User: The target is dynein light chain, and the binder is a nanobody, numbered sequentially along its chain. How does the starting design sit?

Target: MSQVPIVKAFDMPEELKEEVFTVSLEAMENSMLEREIAATIKKELDKKCGKTWHVIVGKNFGSYVTHEKGCFIYYYIGSYAFLVFKSA

Starting design: QVQLQESGGGLVQPGGSLRLSCAASGDISSISITGWYRQSPGKQRELVATITRSGLTLHVYSVKGRFTISRENAKNAWYLQMNSLKPEDTGVYYCHARLRSGQYSWGQGTQVTVSS

Predicted complex (target, then binder):
Amino acid sequence: MSQVPIVKAFDMPEELKEEVFTVSLEAMENSMLEREIAATIKKELDKKCGKTWHVIVGKNFGSYVTHEKGCFIYYYIGSYAFLVFKSA
Amino acid sequence: QVQLQESGGGLVQPGGSLRLSCAASGDISSISITGWYRQSPGKQRELVATITRSGLTLHVYSVKGRFTISRENAKNAWYLQMNSLKPEDTGVYYCHARLRSGQYSWGQGTQVTVSS
């Protein structure tokens, strides 16, 4: 079935959002475990975009974080929520 | 190295359909995720859809319900079925592959023009 990312909040350039979505789909291909999905996304972003990224993957959580300008997105793919942000 | 070749572009009326194809050759075992990007005149290249080896797909909102990506692993090919085409879909469509190394490979692009 086809997934469409649903963005709930962001402060992120369009090209970086697209990279984040692609990496997320790749991570979901390789694991069904939320922890492993989050780890894959974090490691890829640290490598490509510099440290330090933080990633939370789950279904039902609240969050409130401080992030670097241009380095924050909160989105859904399917039933999973993703919180992805950079903070020193 | 991976080489990618697009086909299937052309001129079509609004509401029409086209099917784009991408064929991969070379070190195809290194390909992990594949997809389509497009570039409209005067704009940056943008993601359209991606698909994993197992068939997990993602489409951007602007093409939801109109475009469908698919993949034939046995033929090392993937496709973009484009239905209900609109003038705003006009652009050069590029297939792309993300390799296990993290490198990307791109096709040369195929023109899609939607005009009445």
């Amino acid at each position: 079935m086809s997934q469409v990312p649903i963005v709930k909040a962001f402060d992120m350039p369009e090209e970086l959002k697209e990279e984040v979505f692609t990496v997320s789909l790749e991570a979901m291909e390789n694991s069904m475990l939320e922890r492993e999905i989050a780890a894959t996304i974090k490691k890829e972003l640290d490598k490509k975009c510099g440290k330090t990224w933080h990633v939370i993957v789950g279904k039902n959580f609240g969050s409130y974080v401080t992030h670097e300008k241009g380095c924050f997105i909160y989105y859904y793919i399917g039933s999973y929520a993703f919180l992805v942000f950079k903070s020193a | 190295q991976v080489q990618l070749q697009e086909s299937g572009g052309g001129l079509v009326q609004p509401g029409g359909s086209l099917r784009l194809s991408c064929a991969a050759s070379g070190d195809i075992s290194s390909i992990s995720i594949t997809g389509w990007y497009r570039q409209s005149p005067g704009k940056q290249r943008e993601l359209v859809a991606t698909i994993t080896r197992s068939g997990l797909t993602l489409h951007v909102y602007s093409v939801k319900g109109r475009f469908t990506i698919s993949r034939e692993n046995a033929k090392n090919a993937w496709y973009l079925q484009m239905n209900s085409l609109k003038p705003e879909d006009t652009g050069v469509y590029y297939c792309h592959a993300r390799l296990r190394s993290g490198q990307y490979s791109w096709g040369q692009g195929t023109q899609v023009t939607v005009s009445s």

Expert: All structures and binding effects here are computed, and none is measured. The nanobody's CDR2 pairs backbone to backbone with the target's N-terminal strand at Gln3, while its Ile33, Leu56 and Leu58 surround Leu25 on a target helix. The target is acidic here: Glu29 hydrogen-bonds to binder Thr52 and Ser54, and Glu19, Glu26 and Glu44 form salt bridges with Arg98 in CDR3. This design is the initial template.

User: What does L56Y/T57L/R98K do?

Expert: It is predicted to impair binding. The binder shifts, and although Tyr56 and Leu57 reach more target surface, Lys98 retains only the salt bridge to Glu26. The binder's Ile33 also leaves Thr22 and Leu25. The added contact apparently fails to offset these losses.

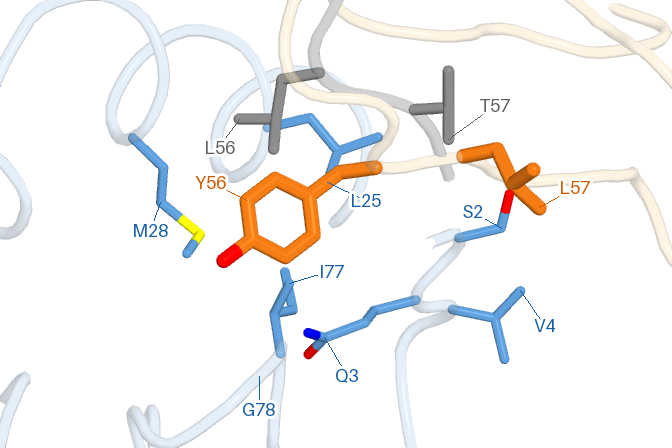
T57L and L56Y near target Gln3, Leu25 and Met28, with old side chains gray, new ones orange and target residues blue. Only one of the repeated predictions is pictured each time, with dashes for its possible hydrogen bonds; the discussion ignores those that don't recur across predictions.

User: And I33F/T50F/R53K, across CDR1 and CDR2?

Expert: Predicted binding is greatly reduced, with no reliable placement of the binder. Ile33 lies against target Thr22, Leu25 and Glu26, and Thr50 grazes the same helix, so phenyl rings may crowd it.

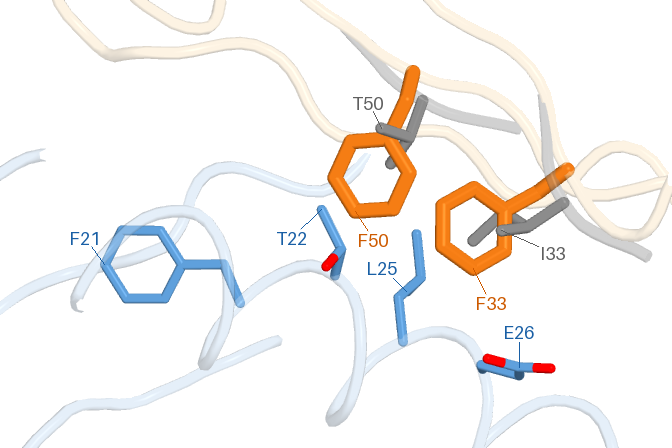
I33F and T50F beside target Thr22, Leu25 and Glu26.

User: What about T34E/L56I/R98L?

Expert: The calculation strongly disfavors it and finds no dependable complex. Leucine cannot replace Arg98's salt bridges, and Glu34 adds negative charge to a binder facing an acidic surface. Either could contribute, as could reshaping Leu56.

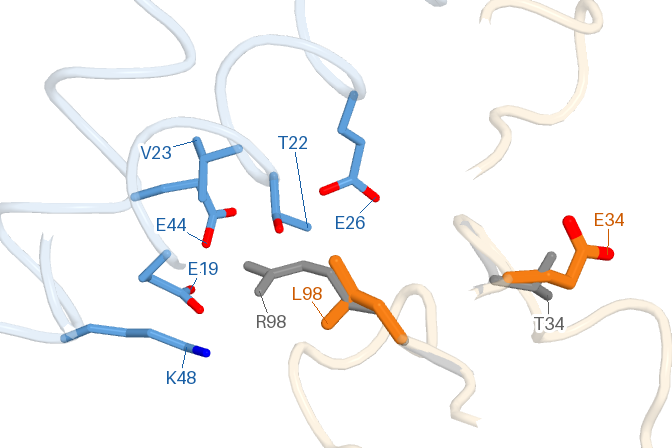
R98L and T34E, laid onto the template's pose, with target Glu19, Glu26 and Glu44.

User: How does T52N/L58V/Y104G fare?

Expert: It is predicted to impair binding severely, leaving the docking uncertain. Valine shortens the side chain that reaches target Pro5 and Leu25, and glycine removes the hydrogen bond from CDR3's Tyr104 to Glu19. Their effects cannot be separated from that of Asn52.

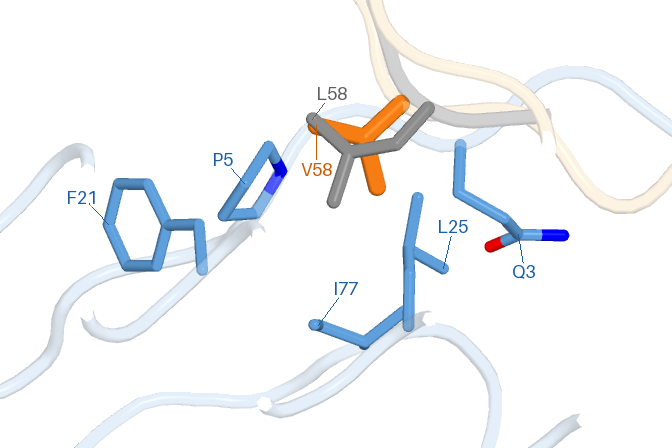
L58V near target Pro5, Phe21 and Leu25.

User: And T52N with S32H instead?

Expert: Predicted binding is reduced. His32 preserves serine's hydrogen bond to target Glu26, but Asn52 bonds to the Leu25 backbone instead of Glu29. The binder's Ser54 loses its bonds to Glu29 too, suggesting that this polar network matters.

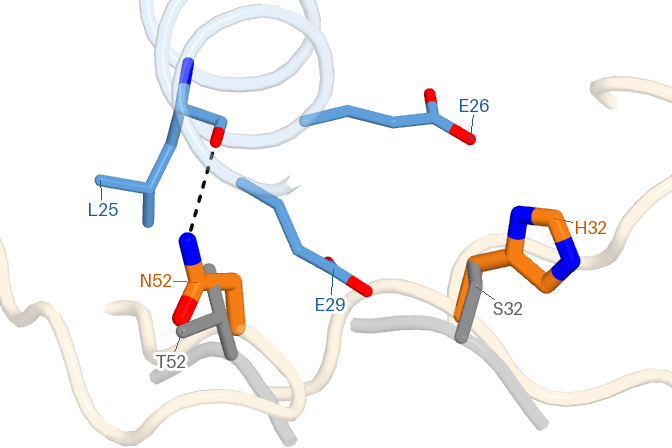
T52N and S32H with target Leu25, Glu26 and Glu29.

User: What happens with R53Y/T57A in CDR2?

Expert: This design is predicted to improve binding and becomes the template. Thr57's side-chain bond to the target's Met1 backbone gives way to a backbone-to-backbone bond, and Ala57 rests against Ser2 while still pairing with Gln3. A small side chain may let the strands settle together. Tyr53, like the arginine, only brushes Glu29, so its share is unclear.

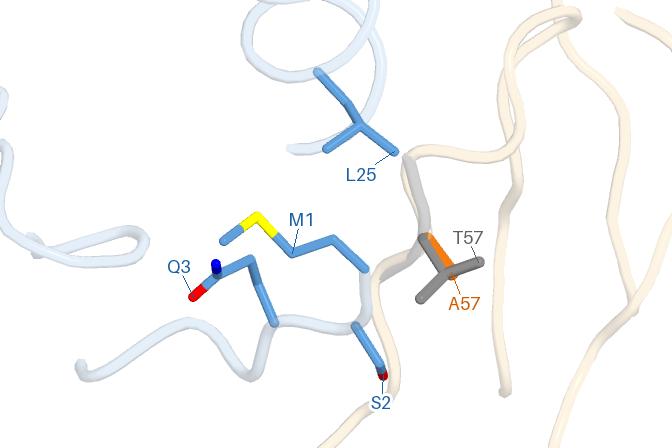
T57A alongside target Met1, Ser2 and Gln3.

User: What about T34A/Y53H on that template?

Expert: Predicted binding is essentially unchanged, so the template stays. Neither threonine nor alanine at 34 makes lasting target contact, and either ring at 53 merely skims Glu29.

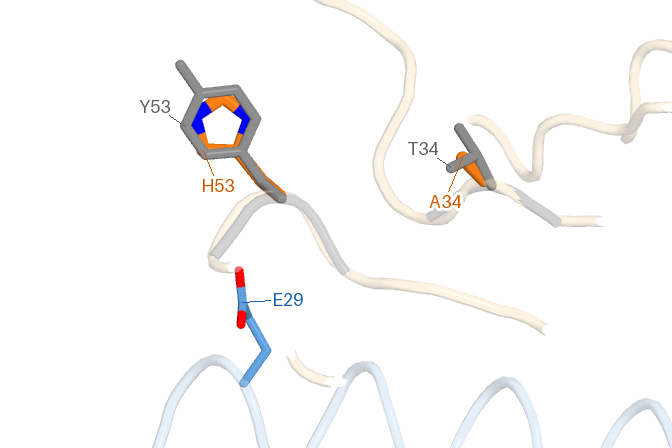
Y53H and T34A, with target Glu29.

User: And A57T/R98L/S101D?

Expert: It is strongly disfavored by the calculation. Leu98 hardly reaches the target and forfeits arginine's salt bridges, probably the main cost. Thr57 also loses the backbone pairing with Met1, while Asp101 in CDR3, like serine, only grazes target Lys47.

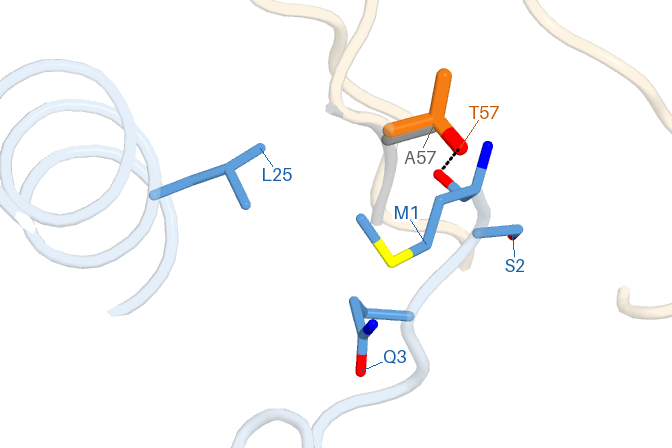
A57T beside target Met1, Ser2 and Gln3.

User: How about Y53F/R98W/Y104D?

Expert: Predicted binding is sharply reduced, and no trustworthy pose emerges. Tryptophan removes the positive charge among the target's glutamates, and aspartate puts a negative one where Tyr104 bonds to Glu19. Both seem poor electrostatic matches.

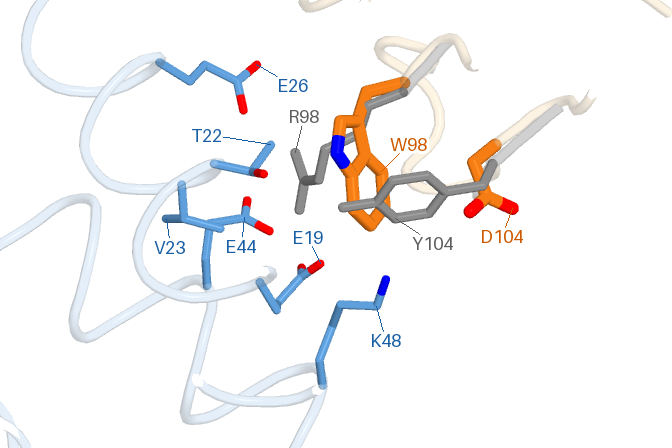
R98W and Y104D, laid onto the template's pose, near target Glu19, Glu26 and Glu44.

User: What do the aromatic swaps L56F/H59Y do?

Expert: They are predicted to impair binding. Phe56 keeps leucine's contacts and adds target Gln3. Tyr59 maintains the backbone pairing with Gln3 but loses histidine's hydrogen bond to Ser2. That loss or the extra bulk may be responsible.

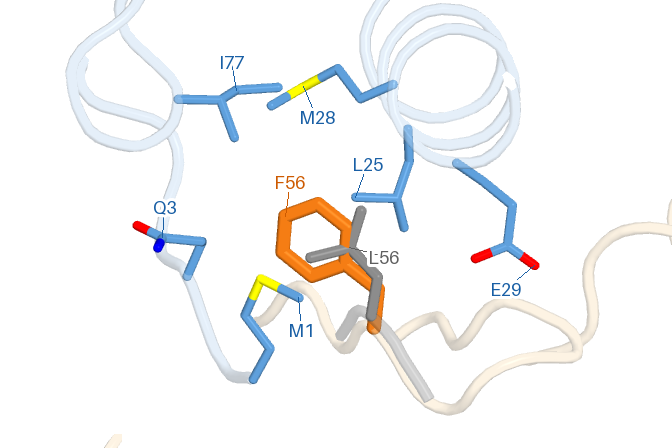
L56F among target Met1, Gln3, Leu25 and Met28.

User: And I28V/T50S?

Expert: The calculation shows little difference, and the template is retained. Position 28 in CDR1 has no persistent target contact, and Ser50, like threonine, touches the helix only lightly. Trimming a methyl group from each appears tolerated.

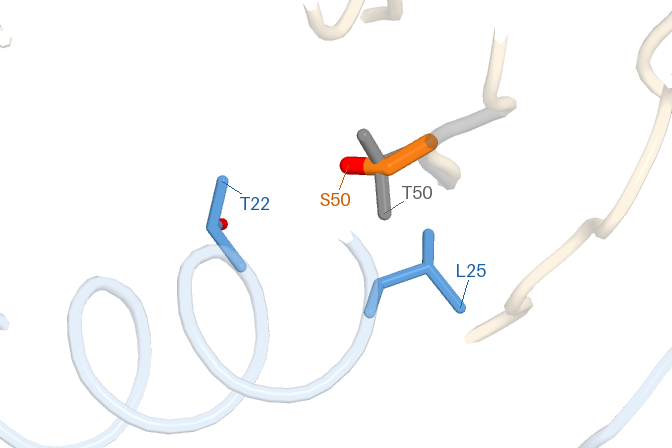
T50S near target Thr22 and Leu25.

User: What about I33T/L56I?

Expert: Predicted binding is reduced. Thr33 gains a hydrogen bond to target Glu26 but leaves Leu25. Ile56 meets Glu29 instead of Met1, Leu25 and Met28, so branching near the backbone may keep it off that hydrophobic patch.

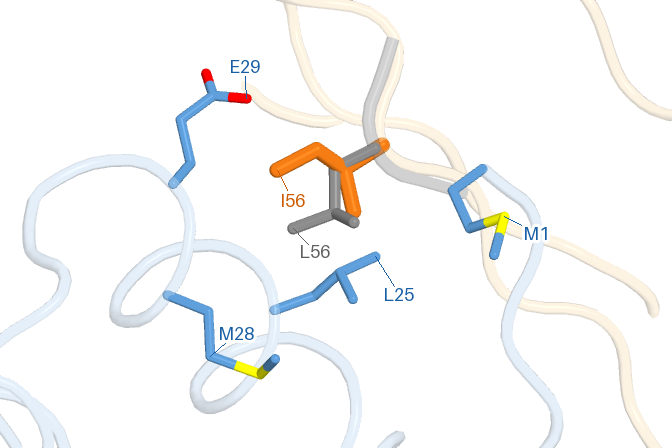
L56I with target Met1, Leu25, Met28 and Glu29.

User: How does I33V/T34A/T50S do?

Expert: It is favored by the calculation and becomes the new template. Val33 sits against target Thr22 and Glu26, where isoleucine meets Thr22 and Leu25. The binder's Ser32 gains contact with Glu26, and its Arg98 with Thr22, perhaps because smaller side chains let the helix nestle closer. T34A and T50S each appeared in a neutral design, which points toward Val33 without isolating it.

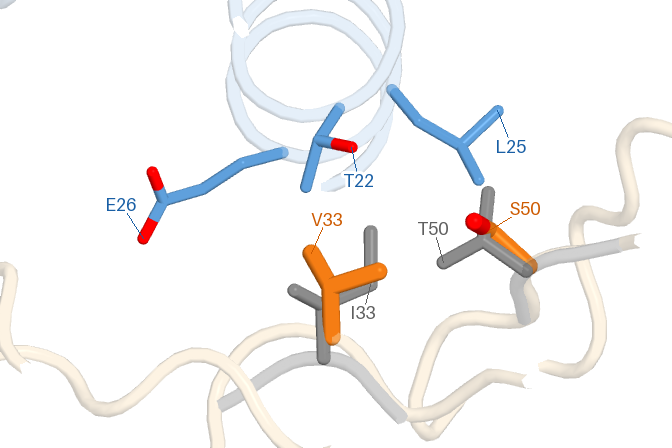
I33V and T50S facing target Thr22, Leu25 and Glu26.

User: And S50G/L56G/L58Y?

Expert: This is predicted to impair binding greatly, with no settled binding mode. Glycine strips away Leu56's contact with target Leu25 and Met28, while tyrosine may be too large for Leu58's place between Pro5 and Leu25. The new glycines could also loosen CDR2.

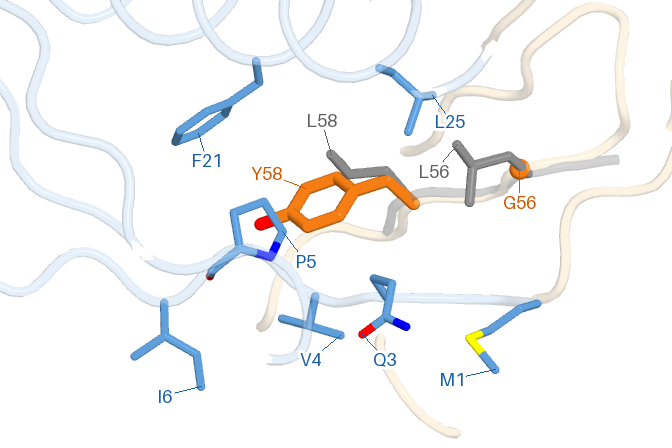
L58Y and L56G, laid onto the template's pose, near target Pro5, Phe21 and Leu25.

User: What comes of S54K/L56V/R98K?

Expert: Predicted binding is reduced. Lys54 loses serine's side-chain hydrogen bond to target Glu29 and forms no salt bridge in return. Val56 scarcely reaches the hydrophobic patch. Lys98 pairs with Glu26 and Glu44 but misses Glu19, suggesting that arginine's broad guanidinium group spans this cluster better.

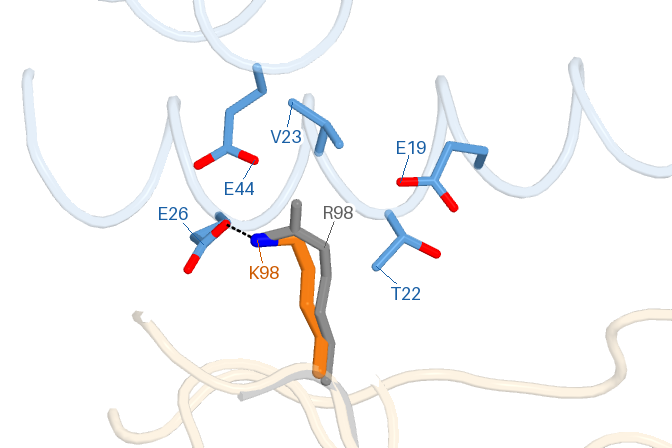
R98K with target Glu19, Glu26 and Glu44.

User: And L56R/A57T/L99T?

Expert: The calculation disfavors it. Arg56 still lies against target Leu25 and Met28, but brings a charge to a nonpolar spot. Thr57 loses the backbone bond to Met1, and Thr99 in CDR3 adds only a glancing contact with Glu26.

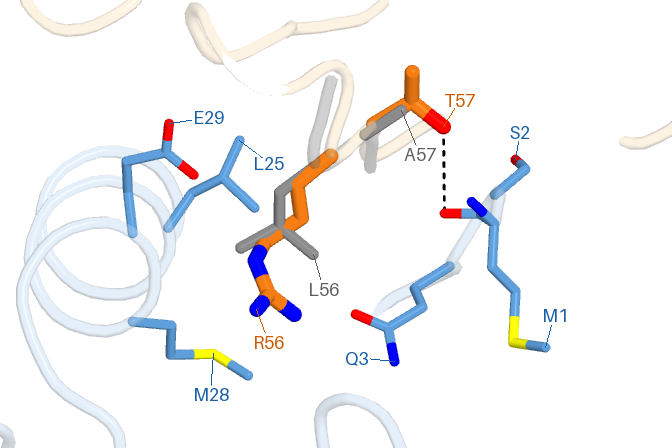
L56R and A57T near target Met1, Gln3, Leu25 and Met28.

User: What about S50T/Y53R/A57T, restoring those starting residues?

Expert: Together they are predicted to impair binding. Thr57 keeps the backbone pairing this time and adds hydrogen bonds to target Met1 and Ser2, while positions 50 and 53 remain marginal. The contacts do not explain the decline.

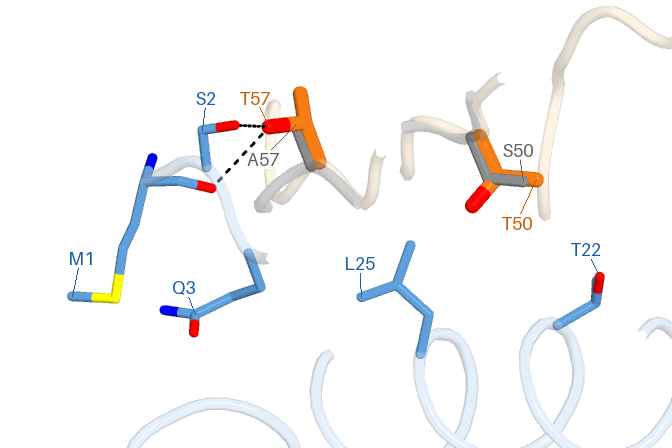
A57T and S50T with target Met1, Ser2, Thr22 and Leu25.

User: How does L58F/R98G fare?

Expert: Predicted binding is much reduced, and the binder cannot be placed reliably. Glycine eliminates Arg98's salt bridges, which could be enough, so phenylalanine's fit against target Pro5 and Leu25 remains unresolved.

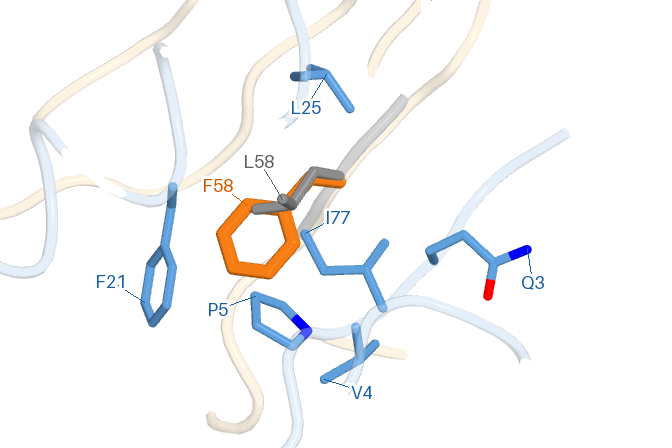
L58F, laid onto the template's pose, near target Pro5, Phe21 and Leu25.

User: And Y53D/G55S/L58K?

Expert: It is heavily disfavored by the calculation, with no convincing complex. Lysine brings charge into Leu58's hydrophobic site, and aspartate may repel target Glu29. Replacing Gly55, which just skims Met1, could also strain the CDR2 turn.

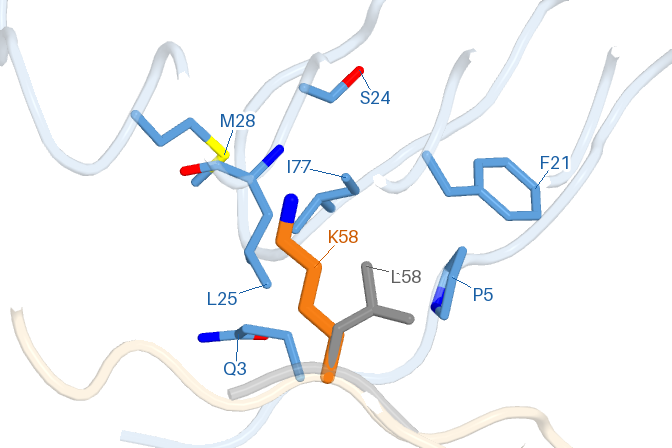
L58K, laid onto the template's pose, near target Pro5, Phe21 and Leu25.

User: Which design is best overall?

Expert: The one carrying I33V/T34A/T50S/R53Y/T57A. Its predicted binding is greatly improved over the start, and its interface is modelled with confidence.

Final design: QVQLQESGGGLVQPGGSLRLSCAASGDISSISVAGWYRQSPGKQRELVASITYSGLALHVYSVKGRFTISRENAKNAWYLQMNSLKPEDTGVYYCHARLRSGQYSWGQGTQVTVSS

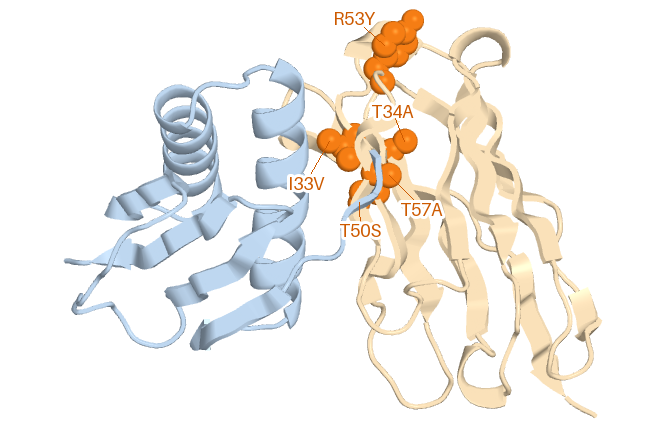
The whole final complex, with the target pale blue, the binder pale orange and side chains that differ from the start as orange spheres.

User: So what does this target want from a binder?

Expert: The predictions favor arginine at 98, bridging target Glu19, Glu26 and Glu44, with Tyr104 bonding to Glu19. They favor leucines at 56 and 58 over the hydrophobic patch around target Leu25, and small hydroxyl side chains at 32, 52 and 54 for Glu26 and Glu29. Along the target's N-terminal strand, the preferred design uses Ala57 and His59 for backbone pairing. Against the helix, it has compact Val33 and Ser50, while the peripheral Ala34 and Tyr53 appear more flexible choices.

Every design that replaces Arg98, Leu56 or Leu58 is disfavored, though always with other swaps present, so individual blame is inferred. The predictions argue against bulky rings facing the helix, charges on the hydrophobic patch and acidic residues near the glutamates. They also caution that extra contacts or hydrogen bonds need not improve modelled binding.